# Designing a minibinder against a grass peptidylprolyl isomerase

The binder covered a patch of β-strands and an adjoining loop on a peptidylprolyl isomerase from the grass family, Poaceae. The strands offered a mix of charged and hydrophobic side chains, and the 70-residue minibinder faced the site with its first and second helices and nearby loops.

Target sequence: MSSVFRYRKLDSGVKLEDVVDGEGPVAREGDLVQFNYVCRRANGYFVHSTVNQFSGESKPVTLRLDVQEMIRGLKDVIIGMKAGGKRRALIPPEVGYIEESLQPVPEEFGPRRSLLSHAKEPLVFEVQLLKVL

Starting binder: EEMNKEEFISFYQSMLGYLKDDSSKEELEYYLKDFRKQAKKFEGKFTEEELKKVEEIEKMLERRIKEKEQ

Co-folded model of the target and the binder:
């Protein structure tokens, strides 16, 4: 079994597990990062993904690891990841979409509204870190 | 976009870890009910190995609910 943390609770209340260790650069506070994600409700129901499950095509997001730009819970998940790695996390709403301006959200109005309609419940994110820029 | 069998099992194995210490009886009952509802979509389609995992998840949720009943 991998020696990385299988499940741990962060001070923010985020619970996460390492799924795949990366081999590239480590993401740190303030870095610009490129990643894919899948977002589900805590019961597994799909909300949104940057990856099309049938085609495999993706439209990764590029965001700075900064609480003014992204939801705190996801910043906390990505900090310490190596490029190429994957983490899965339960993000409590208190560190999720507390403001509509926080990323990541879909560009399209319908999917964005659908995601934000779940802002007050815990969400599961699976994150694949592609690059630390 | 729905989870396939493997994703469903993996997702709930993760949820067992996340729910370990600070979930109420009511939350656990909600997850068990929803777990059963989703598992029913795969009725008859699980391999023996997958069914064993599904049964283990169900038993773990039931056990944790019972532990909350005092």

The binder's first helix lay across target strand residues including Y7, E17, R88 and L90, while its second helix met the target loop running from A42 to F46. All structures and binding effects here are computed estimates that only experiments could confirm. Each mutation was made in the binder and compared with the reference, meaning the best design up to that point.

## 1. Q38->M

Q38->M was computed to be unfavorable. In the second helix, Q38 had hydrogen bonded to the backbone of target N43 and packed against target Y45. The methionine variant gave no reliable pose. Methionine has a similar reach but lacks the amide, so losing that hydrogen bond was a plausible cause.

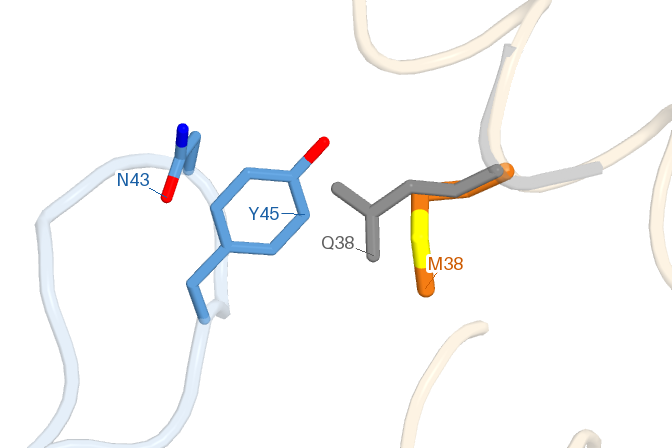
Q38->M overlaid on the reference pose near target N43 and Y45, with the old side chain gray, the new one orange and target residues blue. Only one of the repeated predictions is pictured each time, with dashes for its possible hydrogen bonds; the description keeps to bonds found in a majority of the models.

## 2. E1->D

Shortening the first residue with E1->D was computed to be about neutral. Glutamate had rested against target F46, whereas aspartate leaned on target Q53 instead. The N-terminal loop appeared to trade one contact for another of similar value, and the starting design remained the reference.

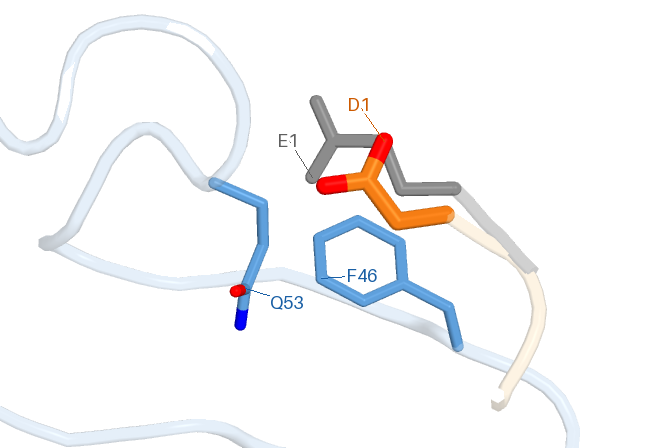
E1->D shown with target F46 and Q53.

## 3. E1->V

E1->V was expected neither to help nor to hurt. Valine kept the packing on target F46 and also reached target Q53. Removing the charge and adding a contact made no clear difference, which suggested that this terminal side chain contributed little in the starting design. E1 was retained.

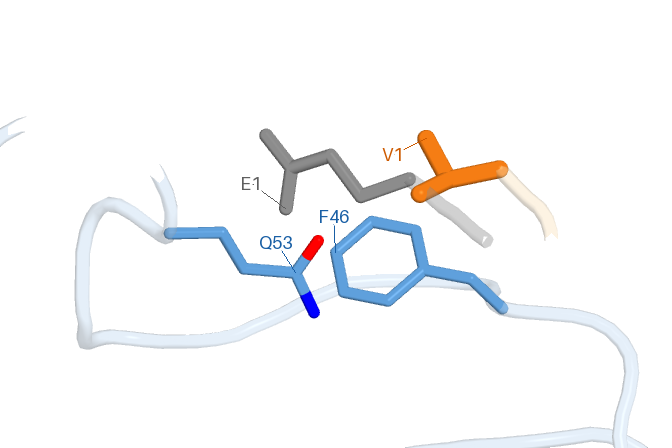
E1->V beside target F46 and Q53.

## 4. G17->N

The first-helix mutation G17->N was expected to help. Glycine had only grazed target Y7, but asparagine packed against that ring and hydrogen bonded to target E17. Next door, binder Y18 gained packing on target E17 and lost it on target L16.

An amide can donate a hydrogen bond to a carboxylate without adding a charge of its own, so asparagine probably put an underused space to work. This variant became the reference.

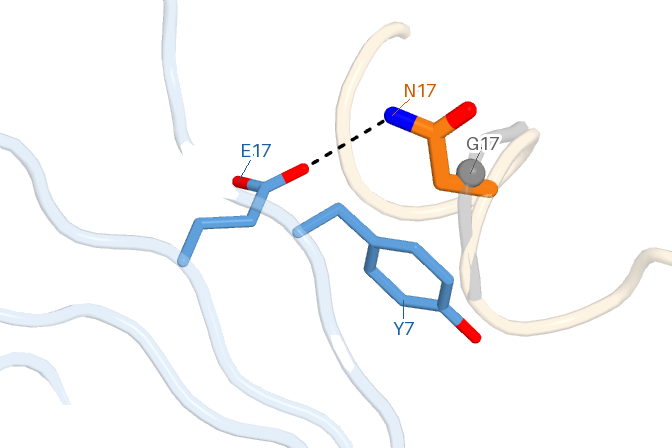
G17->N with target Y7 and E17.

## 5. M15->L

For M15->L, the computed effect was strongly unfavorable. Binder M15, in the first helix, had packed on target A42, and with leucine the complex could not be modelled with confidence. Both residues are hydrophobic, so shape was the likelier issue: methionine's slender, flexible chain may fit where a shorter, branched one cannot.

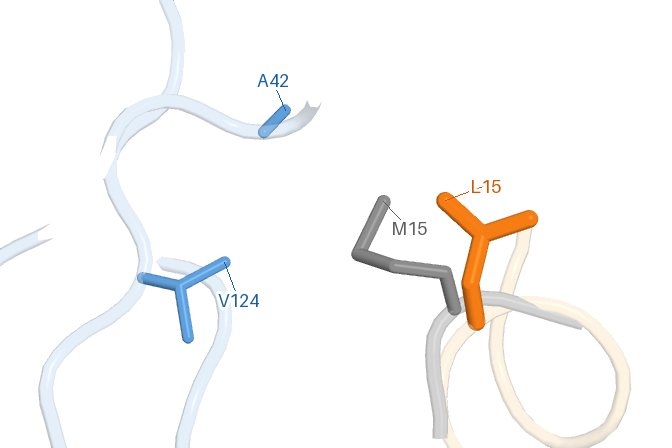
M15->L superimposed on the reference pose, with target A42 and V124.

## 6. E1->D

Tried again in the design carrying N17, E1->D was expected to hurt. In this reference, E1 packed on target F46 and also made a backbone hydrogen bond to target R40. The aspartate variant had no dependable pose.

Aspartate has the same backbone atoms, so the contacts did not readily explain the difference from trial 2. The terminus may have been seated differently, a reminder that a neutral result need not transfer between backgrounds.

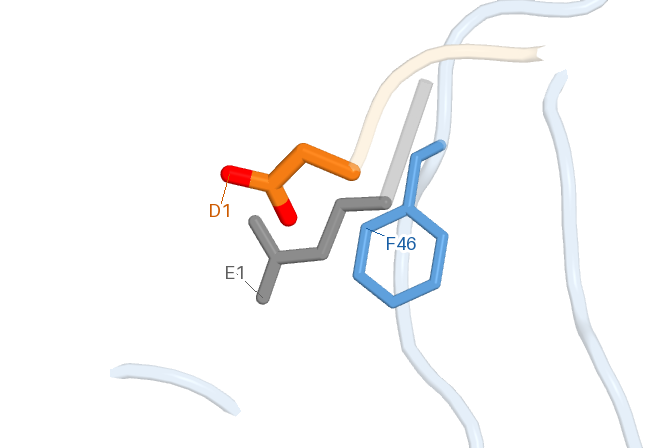
E1->D placed on the reference pose next to target F46.

## 7. D22->W

D22->W was computed to be highly unfavorable. From the loop after the first helix, D22 had formed salt bridges with target K9 and K15. No convincing pose emerged with tryptophan. The mutation put a large neutral ring where a small carboxylate had complemented the lysines, so lost charge pairing, added bulk or both could have been responsible.

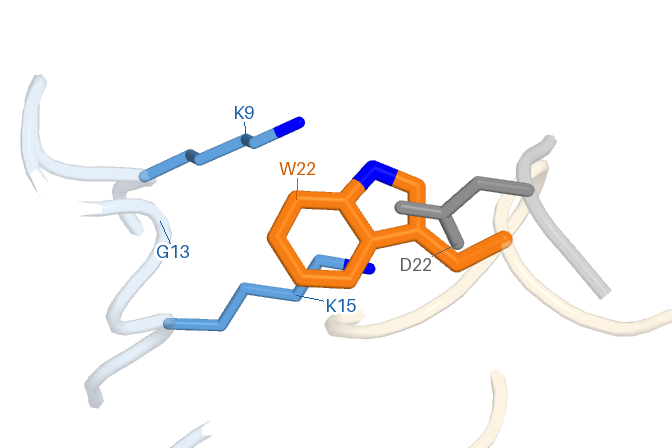
D22->W laid over the reference pose, with target K9, G13 and K15.

## 8. M3->T

M3->T was expected to hurt badly. M3, in the N-terminal loop, had packed against target R40 and G44, and the threonine variant could not be placed reliably. A long nonpolar side chain can lie along an arginine's carbon stem and approach the backbone exposed at a glycine. Threonine was probably too short and polar to do the same.

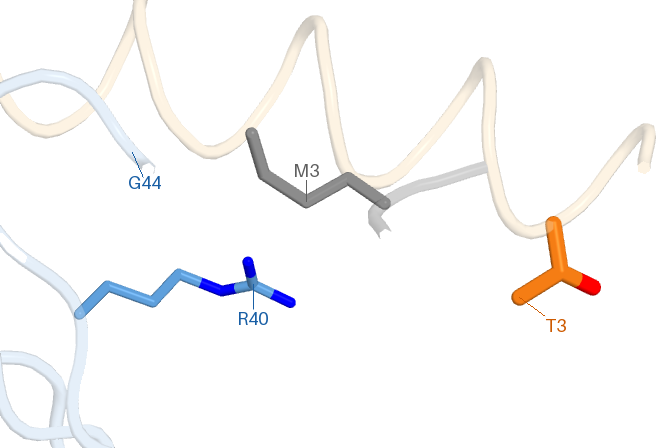
M3->T mapped onto the reference pose near target R40 and G44.

## 9. E2->L

The neighboring mutation, E2->L, was computed to be very unfavorable. E2 had no consistent contact with the target, yet leucine left the binder without a trustworthy pose. The contacts did not explain this result, although an effect on overall charge or on the loop's conformation was possible.

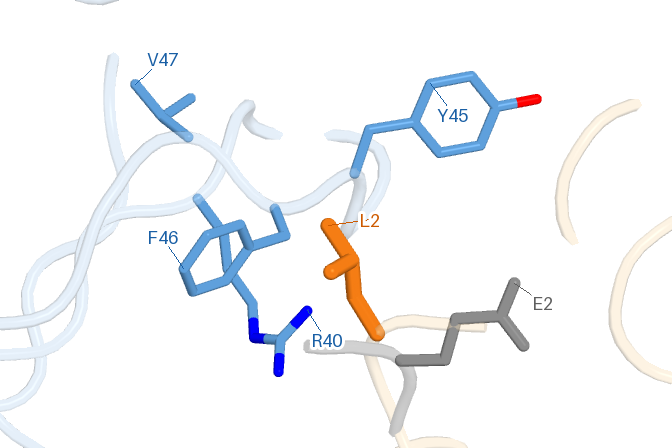
E2->L overlaid on the reference pose, with target R40, Y45, F46 and V47.

## 10. D34->H

In the second helix, D34->H was computed to be favorable. Aspartate had hydrogen bonded to target N43 and Y45 and packed on N43. Histidine kept only the packing on N43.

The gain therefore came despite lost hydrogen bonds, and the contacts alone did not account for it. One possibility was that a mostly neutral ring costs less to shield from water than a carboxylate does. The design with N17 and H34 became the reference.

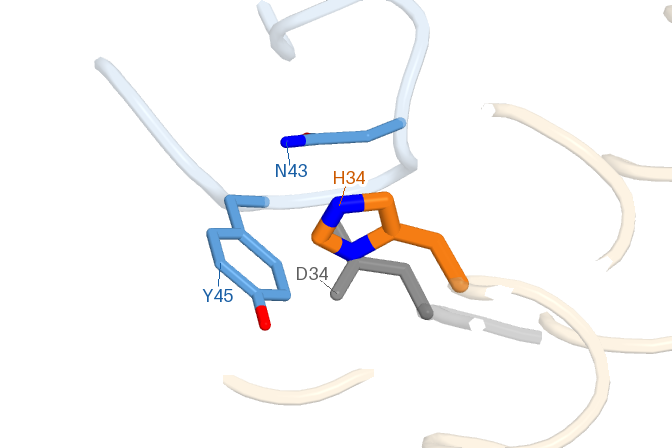
D34->H alongside target N43 and Y45.

## 11. S14->T

Small as it was, S14->T was expected to hurt severely. From the first helix, S14 had hydrogen bonded to target E17 and R88, and the threonine variant yielded no credible pose. Threonine keeps the hydroxyl but adds a methyl group, which may have crowded the site or turned the hydroxyl away from its partners. Its branching also suits a helix poorly.

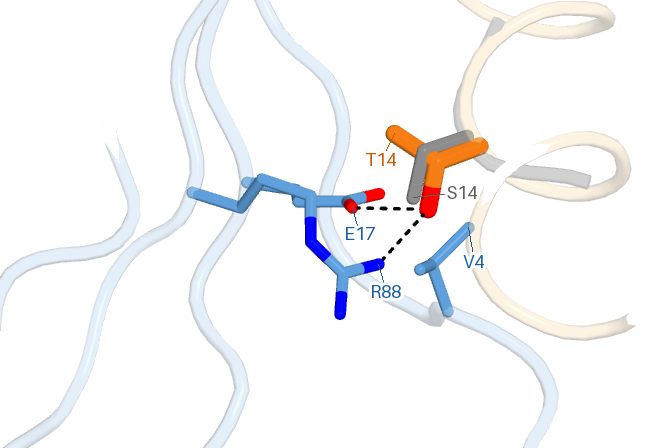
S14->T with target V4, E17 and R88.

## 12. F11->E

The computed effect of F11->E was heavily unfavorable. F11, in the first helix, had packed against target R40, A42, G44 and V124. With glutamate, no pose could be assigned confidently. Although arginines were nearby, the pocket seemed to call for a broad nonpolar surface, and a carboxylate would probably have been costly to bury there.

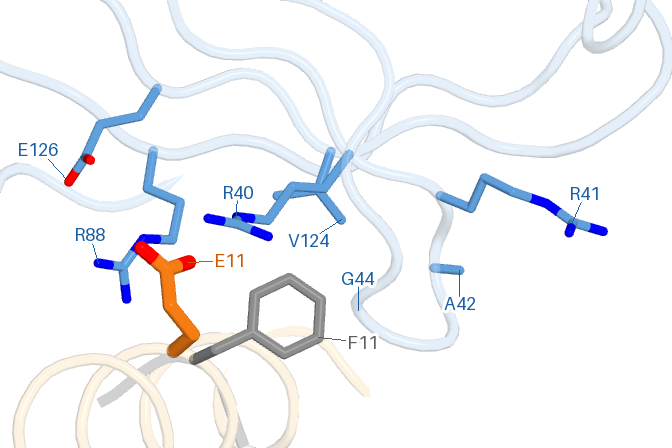
F11->E superimposed on the reference pose among target R40, R41, A42, G44, R88, V124 and E126.

## 13. K41->E

Reversing a charge with K41->E was computed to make little difference. Neither residue at this second-helix position made a lasting contact with the target. Binder H34 picked up packing on target Y45, but with no clear benefit. The position appeared to lie outside the working interface, and K41 stayed.

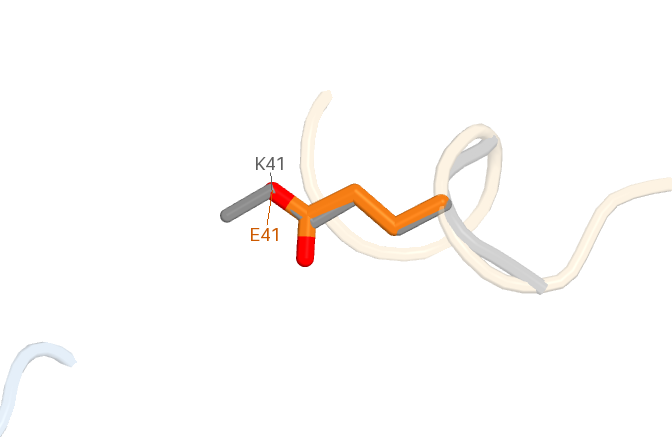
K41->E, with no target residue near enough to be drawn.

## 14. F11->L

F11->L was expected to hurt. Leucine still packed on target V124 but lost phenylalanine's contacts with target R40, A42 and G44. Elsewhere, binder E7 gained a salt bridge with target R40, while binder E1 lost packing on target Q53.

The penalty was milder than with glutamate. Together, the two trials suggested that nonpolar character preserved part of the fit, but that filling the pocket took the breadth of the ring. F11 was kept.

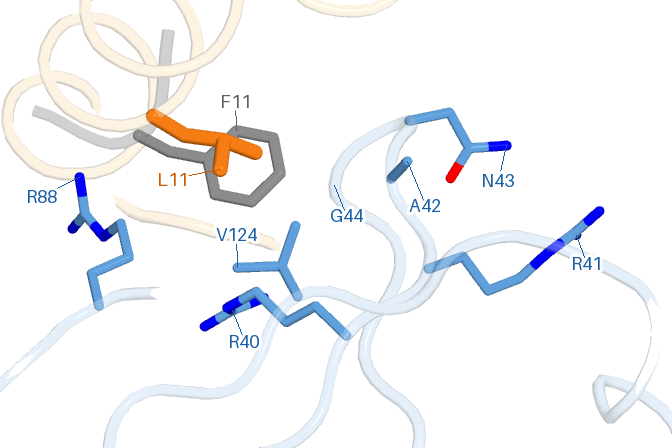
F11->L surrounded by target R40, R41, A42, N43, G44, R88 and V124.

## 15. Y12->W

Y12->W, in the first helix, was computed to be strongly favorable. Tyrosine had hydrogen bonded to the backbone of target N43, whereas tryptophan packed against that residue. Binder H34 also gained a hydrogen bond and packing with target Y45.

The larger ring may have fitted the target loop more snugly and helped settle the second helix against it, outweighing the lost hydrogen bond. W12 joined N17 and H34 in the new reference.

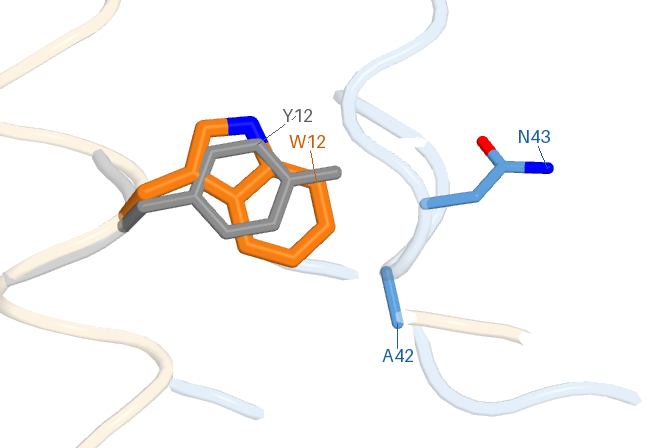
Y12->W next to target A42 and N43.

## 16. Y18->A

Y18->A was expected to hurt substantially. In the first helix, Y18 had packed against target Y7, K15, E17, A89 and L90, and its side chain had hydrogen bonded to the backbone of target R88. Alanine retained only the packing on L90 and the hydrogen bond from its own backbone to target K15.

Binder S14 also lost its hydrogen bond to target R88. The tyrosine thus appeared both to anchor the helix on the strands and to keep a neighbor in position, and it was retained.

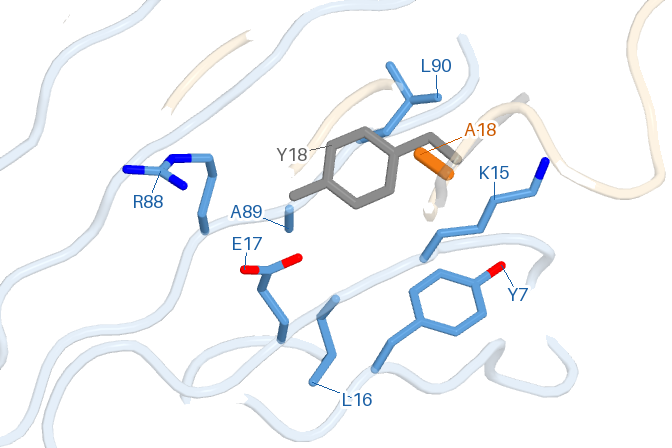
Y18->A with target Y7, K15, L16, E17, R88, A89 and L90.

## What the predictions favored for this target

The best design came from trial 15 and carried G17->N, D34->H and Y12->W. It had a confidently modelled interface and was predicted to bind far better than the starting design.

Final binder: EEMNKEEFISFWQSMLNYLKDDSSKEELEYYLKHFRKQAKKFEGKFTEEELKKVEEIEKMLERRIKEKEQ

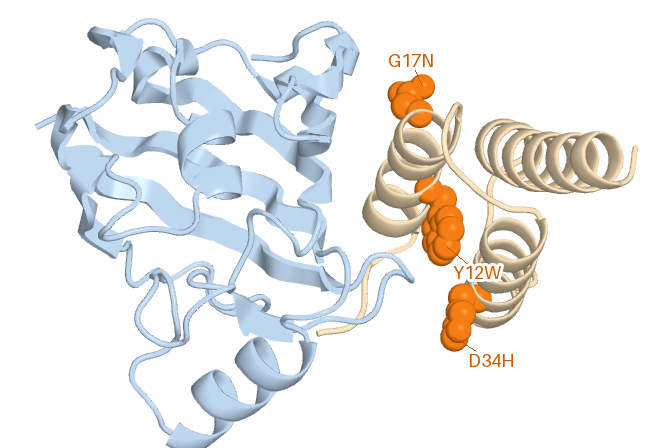
The final complex, with the target pale blue, the binder pale orange and the side chains that differ from the start as orange spheres.

On the target's strands, the predictions favored a tyrosine at binder position 18, with its ring packed and its hydroxyl reaching the backbone of target R88. Around it, they favored compact polar residues: binder S14 between target E17 and R88, binder N17 against target Y7 and E17, and an acidic D22 facing target K9 and K15.

Around the target's R40 to F46 stretch, they favored well-fitted nonpolar surface, supplied by the binder's aromatic F11 and W12 and its long, flexible M3 and M15. From the second helix, binder H34 and the amide of Q38 engaged target N43 and Y45. Binder Y30 and Y31 also met this loop, though neither was varied.

The predictions argued against shrinking the aromatic anchors, putting an acid at binder position 11, adding branching at 14 or 15, shortening M3, or replacing D22 or Q38 with hydrophobic residues. The binder's N-terminus also called for caution, since E2 resisted a change to leucine and tolerance at E1 depended on the background. Overall, a close fit of shape and chemistry appeared to matter more than simply keeping every hydrogen bond.